# Design review: a minibinder against a (2Fe-2S)-binding protein

The only aromatic residue at this site is a phenylalanine in a target loop, with a proline on one side and an asparagine on the other. Around it lie small nonpolar residues, several prolines, a cluster of asparagines and exposed strand backbone. The target is the (2Fe-2S)-binding protein from Halalkalibacter oceani. No binding was measured for anything described here: structures and outcomes alike were computed.

Target sequence: MTSGETVQLKLNGQQQTWHGSPTKPLVDYIRKEAGLTGTKIGCKTGECGACTVLLDGKPVVSCILPTAAVQGAHVETIEGIKQHDIFQRLTDSMIVHGGVQCGFCTPGIMMTVTAYVNAPAPFNGNVAQALKNNLCRCTGYRGIIQAVEKIEKEESDREQHV

Starting binder: GYKIRAIMELAKRGSEYYLVIRAVVEDKDGNKQYFLVVHNLLKNTAKLYPSDDEEAIKEAYEELKENGLVILEREEIQ

Structure prediction before any mutation:
Amino acid sequence: MTSGETVQLKLNGQQQTWHGSPTKPLVDYIRKEAGLTGTKIGCKTGECGACTVLLDGKPVVSCILPTAAVQGAHVETIEGIKQHDIFQRLTDSMIVHGGVQCGFCTPGIMMTVTAYVNAPAPFNGNVAQALKNNLCRCTGYRGIIQAVEKIEKEESDREQHV
Amino acid sequence: GYKIRAIMELAKRGSEYYLVIRAVVEDKDGNKQYFLVVHNLLKNTAKLYPSDDEEAIKEAYEELKENGLVILEREEIQ
């Protein structure tokens, strides 16, 4: 989209016009300008996954993306995906399977697993691979994997209509 | 203001999926800055290559393809 203004994007379902520098890192726009602090900042080098958000449904690390890179796209953060049925089901499953982590790593993990359940093919259908670089030192990943696999099976059962 | 365009492509190299984004920002004076973002979806890691030289971005993009990156057919981002 060409504009005489600045970046145009949807953020959690709502159209936004960003009036500041289009080269500002997306995570800084999200946290500082939009006030959505559920997205955490870790390494700032695109390597730890703490800043993961959804870009048109795909997980991306927001710390290294200039805001211009999301022109015309839909960005979703943890604040937005909590309105999704699948988010609540994933949260409940995490609690049951002992996958609940500290508040620092959980938002990025939830973004990644939500993207995985909605579209597993880019991850070769393997949730452990989807989580490979969402770094978490609070607990192991087995509970998280079990929690996601339960929801993945439920979504598969729901998708059996043709 | 600015003129801003971005192109997002899903791609694959070996067993790894990538999101490849090319963006250009033109300021009111006509100065352009280009970006290539290469996001490995399997590893959830990314690299950003900024440049004021469009040809450098084109060469970097073509080198990705020469080194085995295959742009997947036009999948709308969904």

The phenylalanine is F123 of the target. In the starting model, the binder's L42 packed against it. Strand 1 of the binder placed I4 among the target's T6, V7, P22, A68 and Q71, while strand 2 set V25 on P22 and I21 on A69. From strand 3, F35 covered T23 and P66, and H39 met V60 and V61. On strand 4, N44 hydrogen-bonded to T52, and A46 paired with the target's G46 through backbone. Each step below was compared with the parent sequence, meaning the best design up to that point.

## A46V

The A46V variant looked like a worse binder than the parent sequence in the predictions, so the parent was kept. A46 sat on strand 4, where its backbone hydrogen-bonded to the backbone of the target's G46 and its methyl group packed on I64. No reliable placement was modelled for the valine, so its own contacts are unknown. The extra bulk may have been hard to fit so close to the target's backbone.

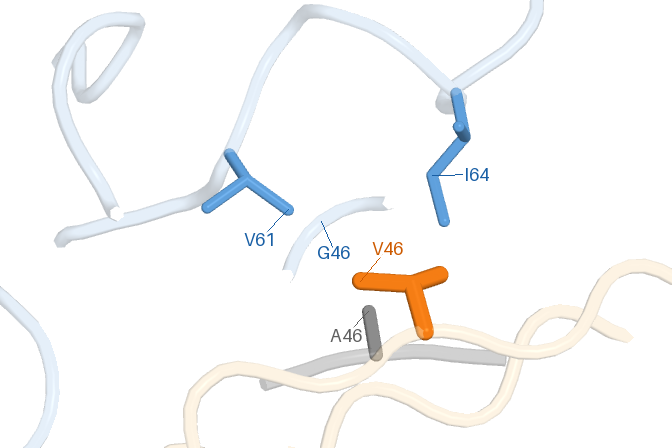
Close-up of A46V, with the old side chain in gray, the new one in orange and the target's G46, V61 and I64 in blue. Dashes in these pictures mark polar contacts in a single prediction; the text follows the consensus of the predictions, so the two can differ.

## H39Q, A46G and E73K

Introduced into the binder together, H39Q, A46G and E73K gave a predicted affinity that was improved, and the triple variant became the parent sequence. On strand 3, Q39 kept what H39 had: packing on the target's V60 and a side-chain hydrogen bond to the backbone of V61. On strand 4, G46 kept the backbone pairing with the target's G46 but gave up the packing on I64. Loop residue 73 had no lasting target contact before or after. A smaller residue at 46 may have suited the close backbone approach, but the three substitutions were not separated.

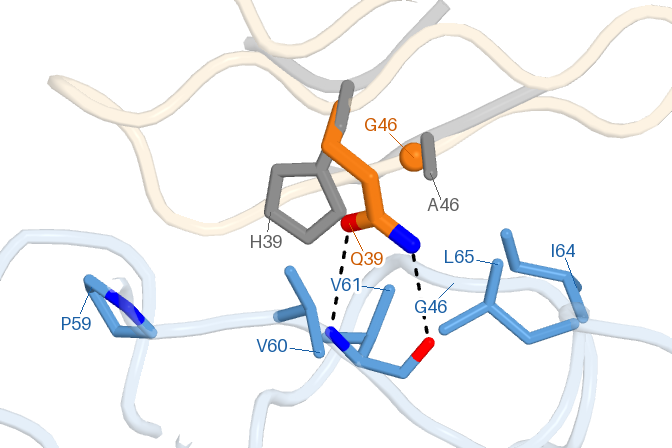
Close-up of H39Q and A46G, with the target's G46, P59, V60, V61, I64 and L65.

## L42R

The predicted call on L42R was that it reduced binding, and the parent sequence stayed in place. L42, in the loop after strand 3, had packed on the target's F123 and Q129. The arginine made only marginal contact with P122, F123, N124, Q129 and A130. Its long, charged side chain probably did not replace the leucine's nonpolar packing.

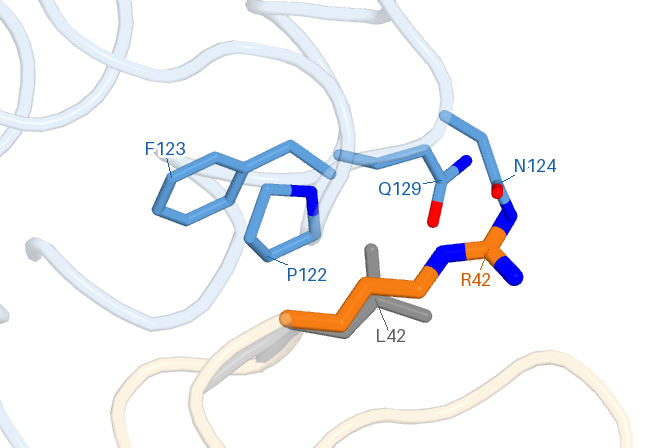
Close-up of L42R, with the target's P122, F123, N124 and Q129.

## N44L

Predicted binding strength for the N44L variant seemed far lower than for the parent sequence, which was retained. N44, on strand 4, had hydrogen-bonded to the target's T52 and N134. The model could not place the leucine with confidence. A leucine side chain cannot form hydrogen bonds, which may explain much of the loss beside these polar partners.

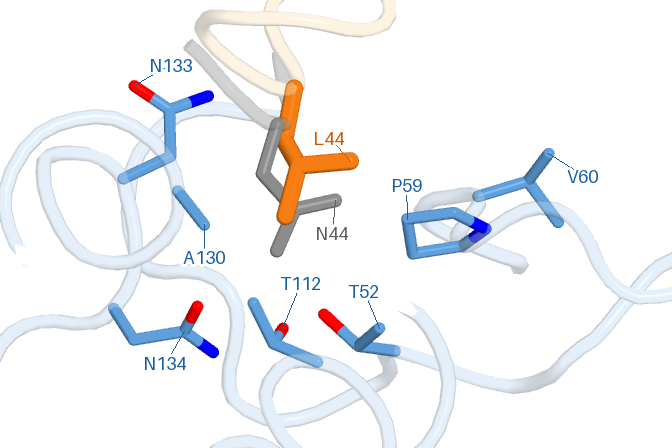
Close-up of N44L, with the target's T52, P59, V60, T112, A130, N133 and N134.

## I21M and F35L

The note on I21M and F35L was that, as a pair, they were predicted to weaken affinity for the target severely, and they were not carried forward. I21 on strand 2 had packed on the target's A69, and F35 on strand 3 had packed on T23 and P66. Neither replacement had a trustworthy position in the model. Losing the aromatic ring beside P66 may have hurt, but the pair was never split, so the blame cannot be assigned.

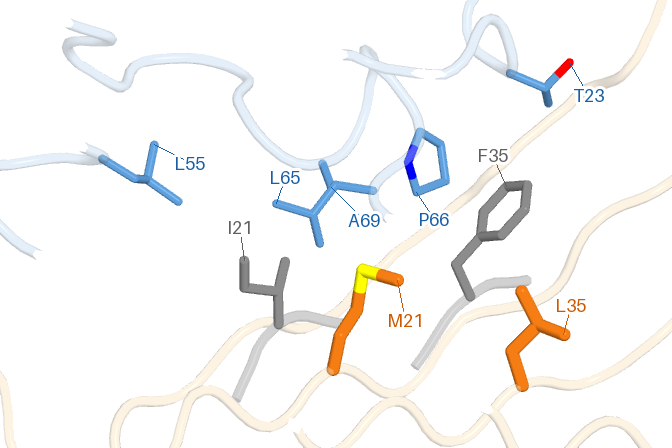
Close-up of I21M and F35L, with the target's T23, L55, L65, P66 and A69.

## K3Y

K3Y left the design a weaker binder by prediction, and the parent sequence did not change. K3, near the start of strand 1, had only grazed the target's G4. The tyrosine packed on S3 instead, and elsewhere the binder's L48 moved its packing from I64 to P66. The contacts do not explain the drop: the new side chain touched more of the target than the old one had.

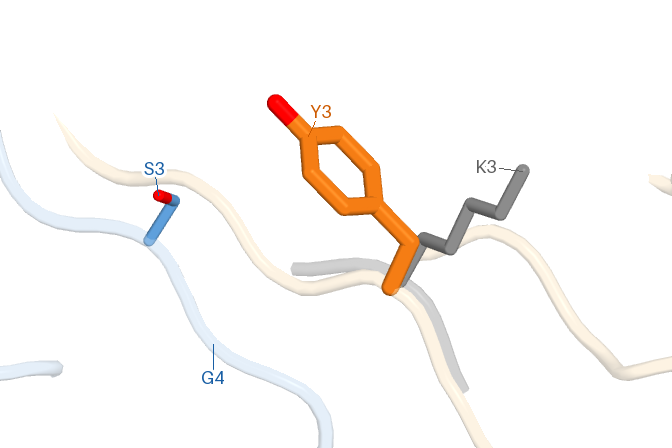
Close-up of K3Y, with the target's S3 and G4.

## K3R and K73E

The variant with K3R and K73E looked like a worse binder than the parent sequence in the predictions, and was set aside. The arginine kept the positive charge on strand 1 and, like the lysine, only skimmed the target's G4. K73E restored the starting glutamate at a loop position without a stable target contact. Further off, A6 lost its packing on A69 and L41 its packing on P59, while I77 gained packing on P122. Neither substitution's own contacts account for the result, and the two were not tested apart.

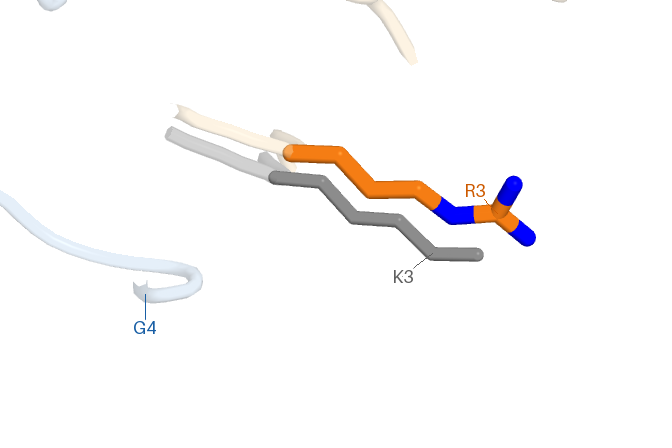
Close-up of K3R, with the target's G4.

## A6L, I7V and L48Y

Introduced together, A6L, I7V and L48Y gave a predicted affinity that was badly compromised, so the parent sequence stood. On strand 1, A6 had packed on the target's A69, while I7 had no settled contact. On strand 4, L48 had packed on I64. None of the three new side chains was placed reliably. Two of the substitutions added bulk at positions facing the target, a plausible source of strain, though no single one can be held responsible.

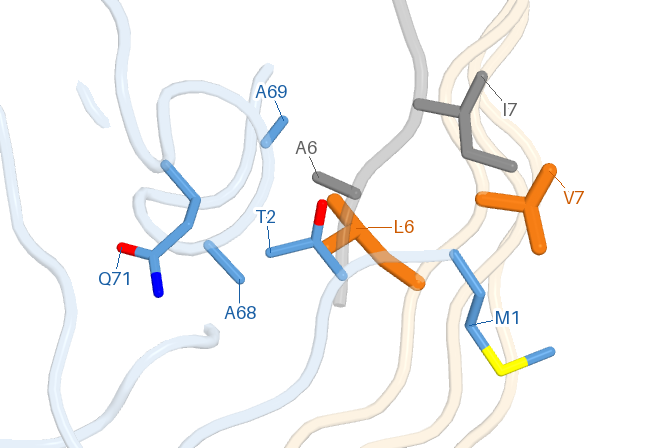
Close-up of A6L and I7V, with the target's M1, T2, A68, A69 and Q71.

## K3Y and L41M

The predicted call on K3Y with L41M was that the pair reduced binding, and the parent sequence was kept. Y3 this time had only a slight contact with the target's G4. In the loop after strand 3, L41 had packed on K58 and P59. M41 packed on P59, P122 and F123, and its backbone hydrogen-bonded to N133, as did the backbones of N40 and N44. More contacts did not bring a better prediction, and nothing in them explains why.

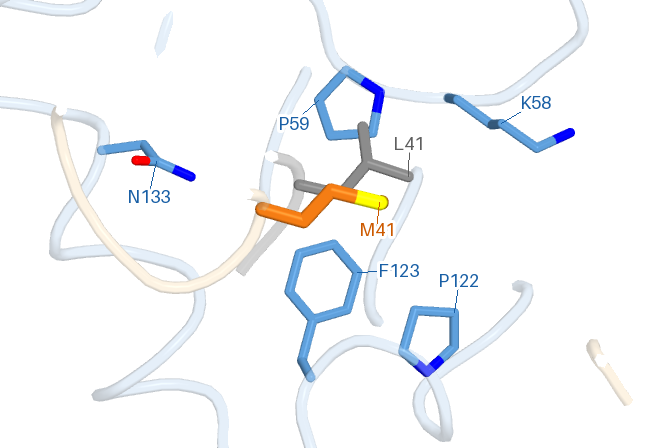
Close-up of L41M, with the target's K58, P59, P122, F123 and N133.

## L42N

Predicted binding strength for the L42N variant seemed higher than for the parent sequence, and L42N was carried forward. The leucine's packing on the target's F123 and Q129 was given up. In its place, the asparagine side chain hydrogen-bonded to the backbone of P122. A compact polar group probably suited this loop better than either the leucine or the long, charged arginine tried earlier.

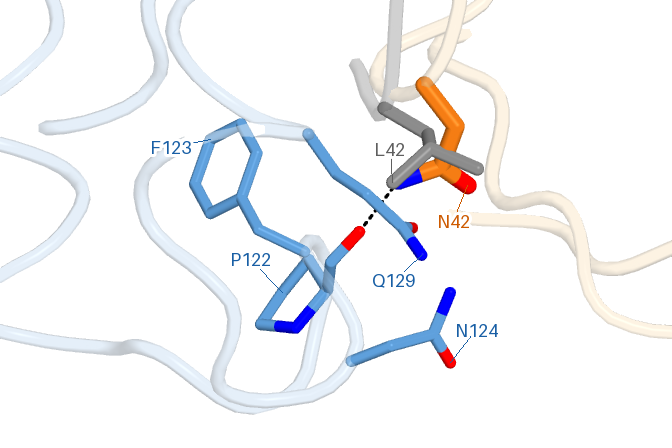
Close-up of L42N, with the target's P122, F123, N124 and Q129.

## N40Y

The note on N40Y was that it was predicted to weaken affinity for the target greatly, and the parent sequence remained. N40, at the end of strand 3, had made only light contact with the target's N133. The tyrosine had no lasting contact, the whole binder shifted in the model, and N42 lost its hydrogen bond to the backbone of P122. The much larger aromatic side chain may have been too bulky for this spot.

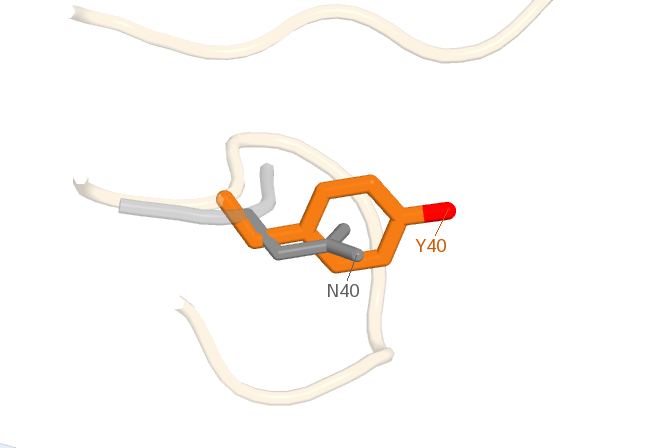
Close-up of N40Y, with no target residue near enough to be drawn.

## L10E and P50R

L10E and P50R together left the design a stronger binder by prediction, and both entered the parent sequence. On strand 1, L10 had packed on the target's P122. E10 turned to K58, packing on it and forming a salt bridge. Position 50, on strand 4, had no steady contact in either form. Around them, A23 gained packing on A68 and V25 on T23, while A6 lost its packing on A69. Opposite charges at E10 and K58 may have helped, but P50R arrived at the same time.

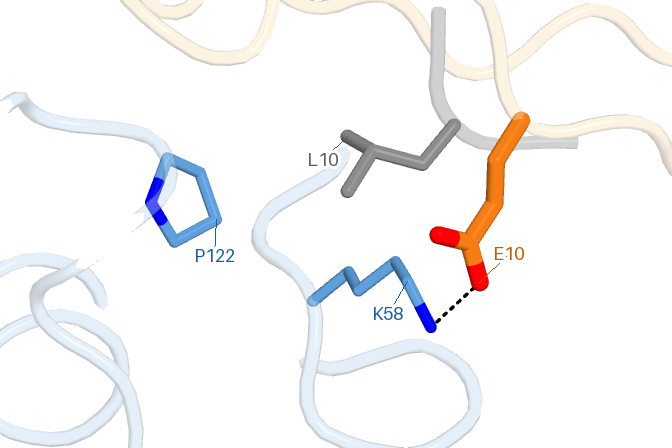
Close-up of L10E, with the target's K58 and P122.

## V25T and L48K

The variant with V25T and L48K looked like a far worse binder than the parent sequence in the predictions, and was dropped. V25, on strand 2, had packed on the target's P22 and T23; the threonine kept only P22. L48 had packed on I64, and the lysine still did. A6 also lost its backbone hydrogen bond to T2, and I7 its packing on M1. Both substitutions put polar groups where nonpolar ones had been, a likely problem, although their effects were not separated.

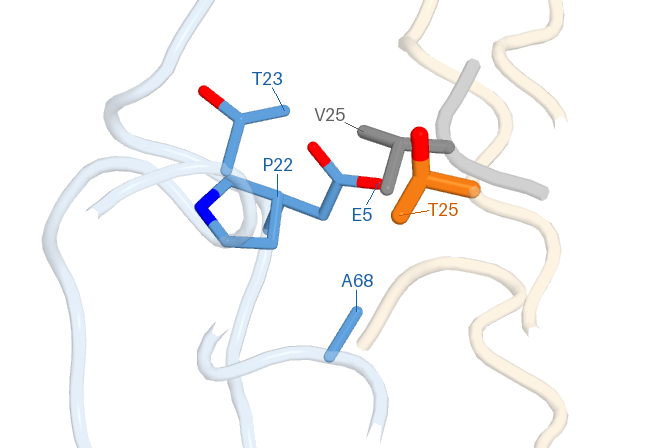
Close-up of V25T, with the target's E5, P22, T23 and A68.

## E10V

Introduced into the binder, E10V gave a predicted affinity that was conserved. With no gain, the parent sequence kept E10. The valine only brushed the target's K58, and the salt bridge was gone. Nearby, M8 gained packing on K58, I4 on Q71 and A6 on A69, while I21 lost its packing on A69. These exchanges may have balanced out, and the salt bridge did not appear essential.

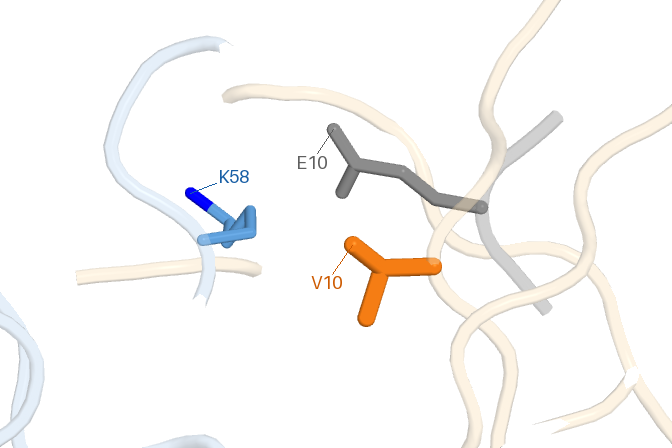
Close-up of E10V, with the target's K58.

## R5S

The predicted call on R5S was that it reduced binding, and the parent sequence was unchanged. R5, on strand 1, had packed on the target's M1, whereas the serine packed on S3. The shorter side chain probably offered less surface for contact.

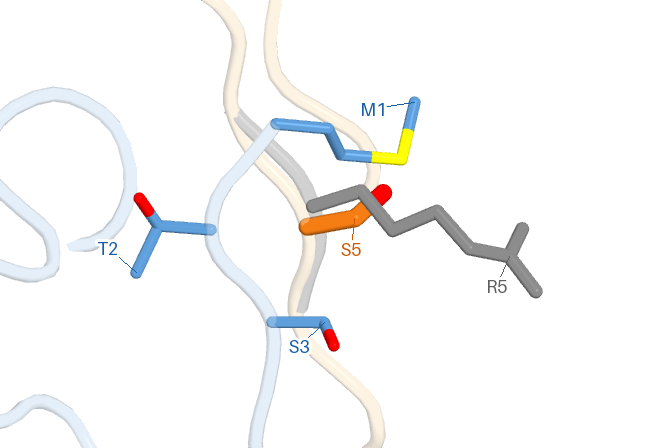
Close-up of R5S, with the target's M1, T2 and S3.

## T45V

Predicted binding strength for the T45V variant seemed lower than for the parent sequence, so T45 was kept. Both the threonine and the valine, on strand 4, packed on the target's N133, so the listed contact does not explain the drop. The two side chains are similar in size, and the loss of a polar hydroxyl beside an asparagine is one possible reason.

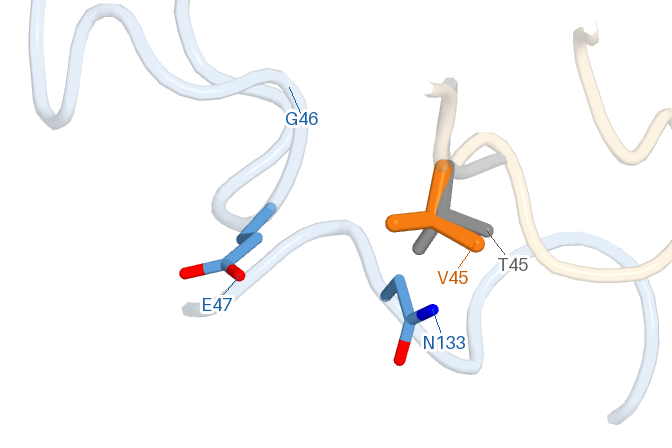
Close-up of T45V, with the target's G46, E47 and N133.

## V25R

The note on V25R was that it was predicted to weaken affinity for the target greatly, and the parent sequence stayed as it was. V25 had packed on the target's P22 and T23. The arginine had no dependable placement, so its contacts cannot be described. A long, charged side chain was probably a poor substitute for a small nonpolar one here.

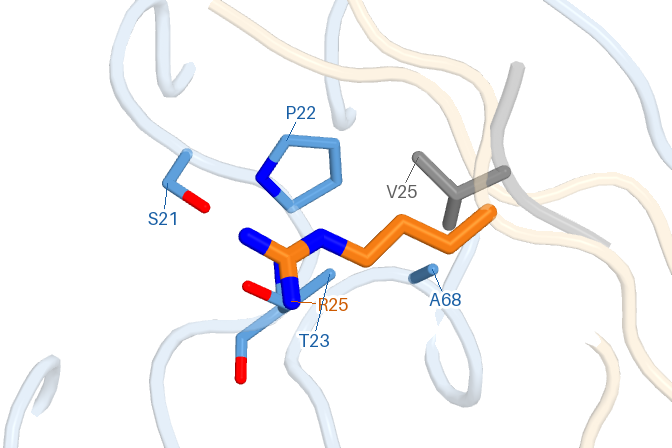
Close-up of V25R, laid onto the earlier design's pose, with the target's S21, P22, T23 and A68.

## The best design

The best design overall was the parent sequence set by L10E and P50R, which also carried H39Q, A46G, E73K and L42N. It was predicted to bind far better than the starting design.

Final binder: GYKIRAIMEEAKRGSEYYLVIRAVVEDKDGNKQYFLVVQNLNKNTGKLYRSDDEEAIKEAYEELKENGLVILKREEIQ

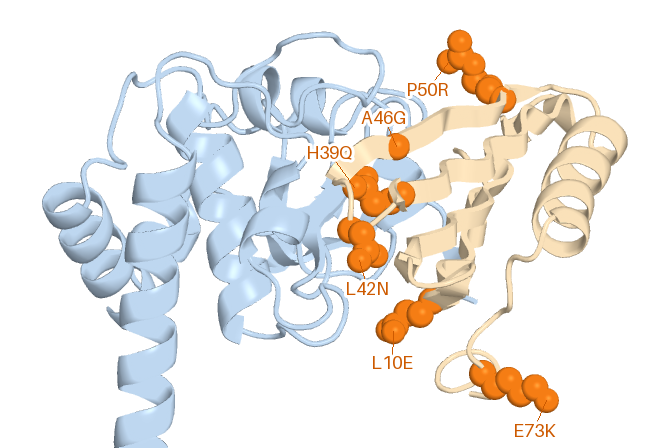
The whole final complex, with the target in pale blue, the binder in pale orange and the side chains that differ from the start as orange spheres.

## What this target wants from a binder

The predictions favor a small nonpolar residue at position 25, against the target's P22 and T23. Arginine there was strongly disfavored, as was threonine when paired with L48K. They also favor keeping I21 and F35, which face A69 and the T23 and P66 area, though those two were only changed together. A6 and L48 are best left alone too, with the same caution, since they changed only in combinations.

Where strand 4 meets the target's G46, position 46 should stay small: valine was disfavored, and glycine belonged to a favored triple. Position 44 calls for a side chain that can hydrogen-bond, near T52 and the neighboring polar residues. Threonine was preferred to valine at 45, against N133.

In the loop by F123, position 42 favored asparagine, which reached the backbone of P122, over leucine or arginine. Its neighbor N40 should not become a large aromatic. Position 39 can hold glutamine, which kept the histidine's contacts with V60 and V61.

Near K58, position 10 accepted glutamate or valine equally well, so a salt bridge there looks optional. On strand 1, R5 was preferred to serine. K3 is best kept as well, because every variant that changed it was predicted to be worse, for reasons the contacts do not show.

Above all, the predictions warn against bulk where the binder's backbone runs close to the target, against charge on the P22 patch, and against counting contacts as proof of a better binder.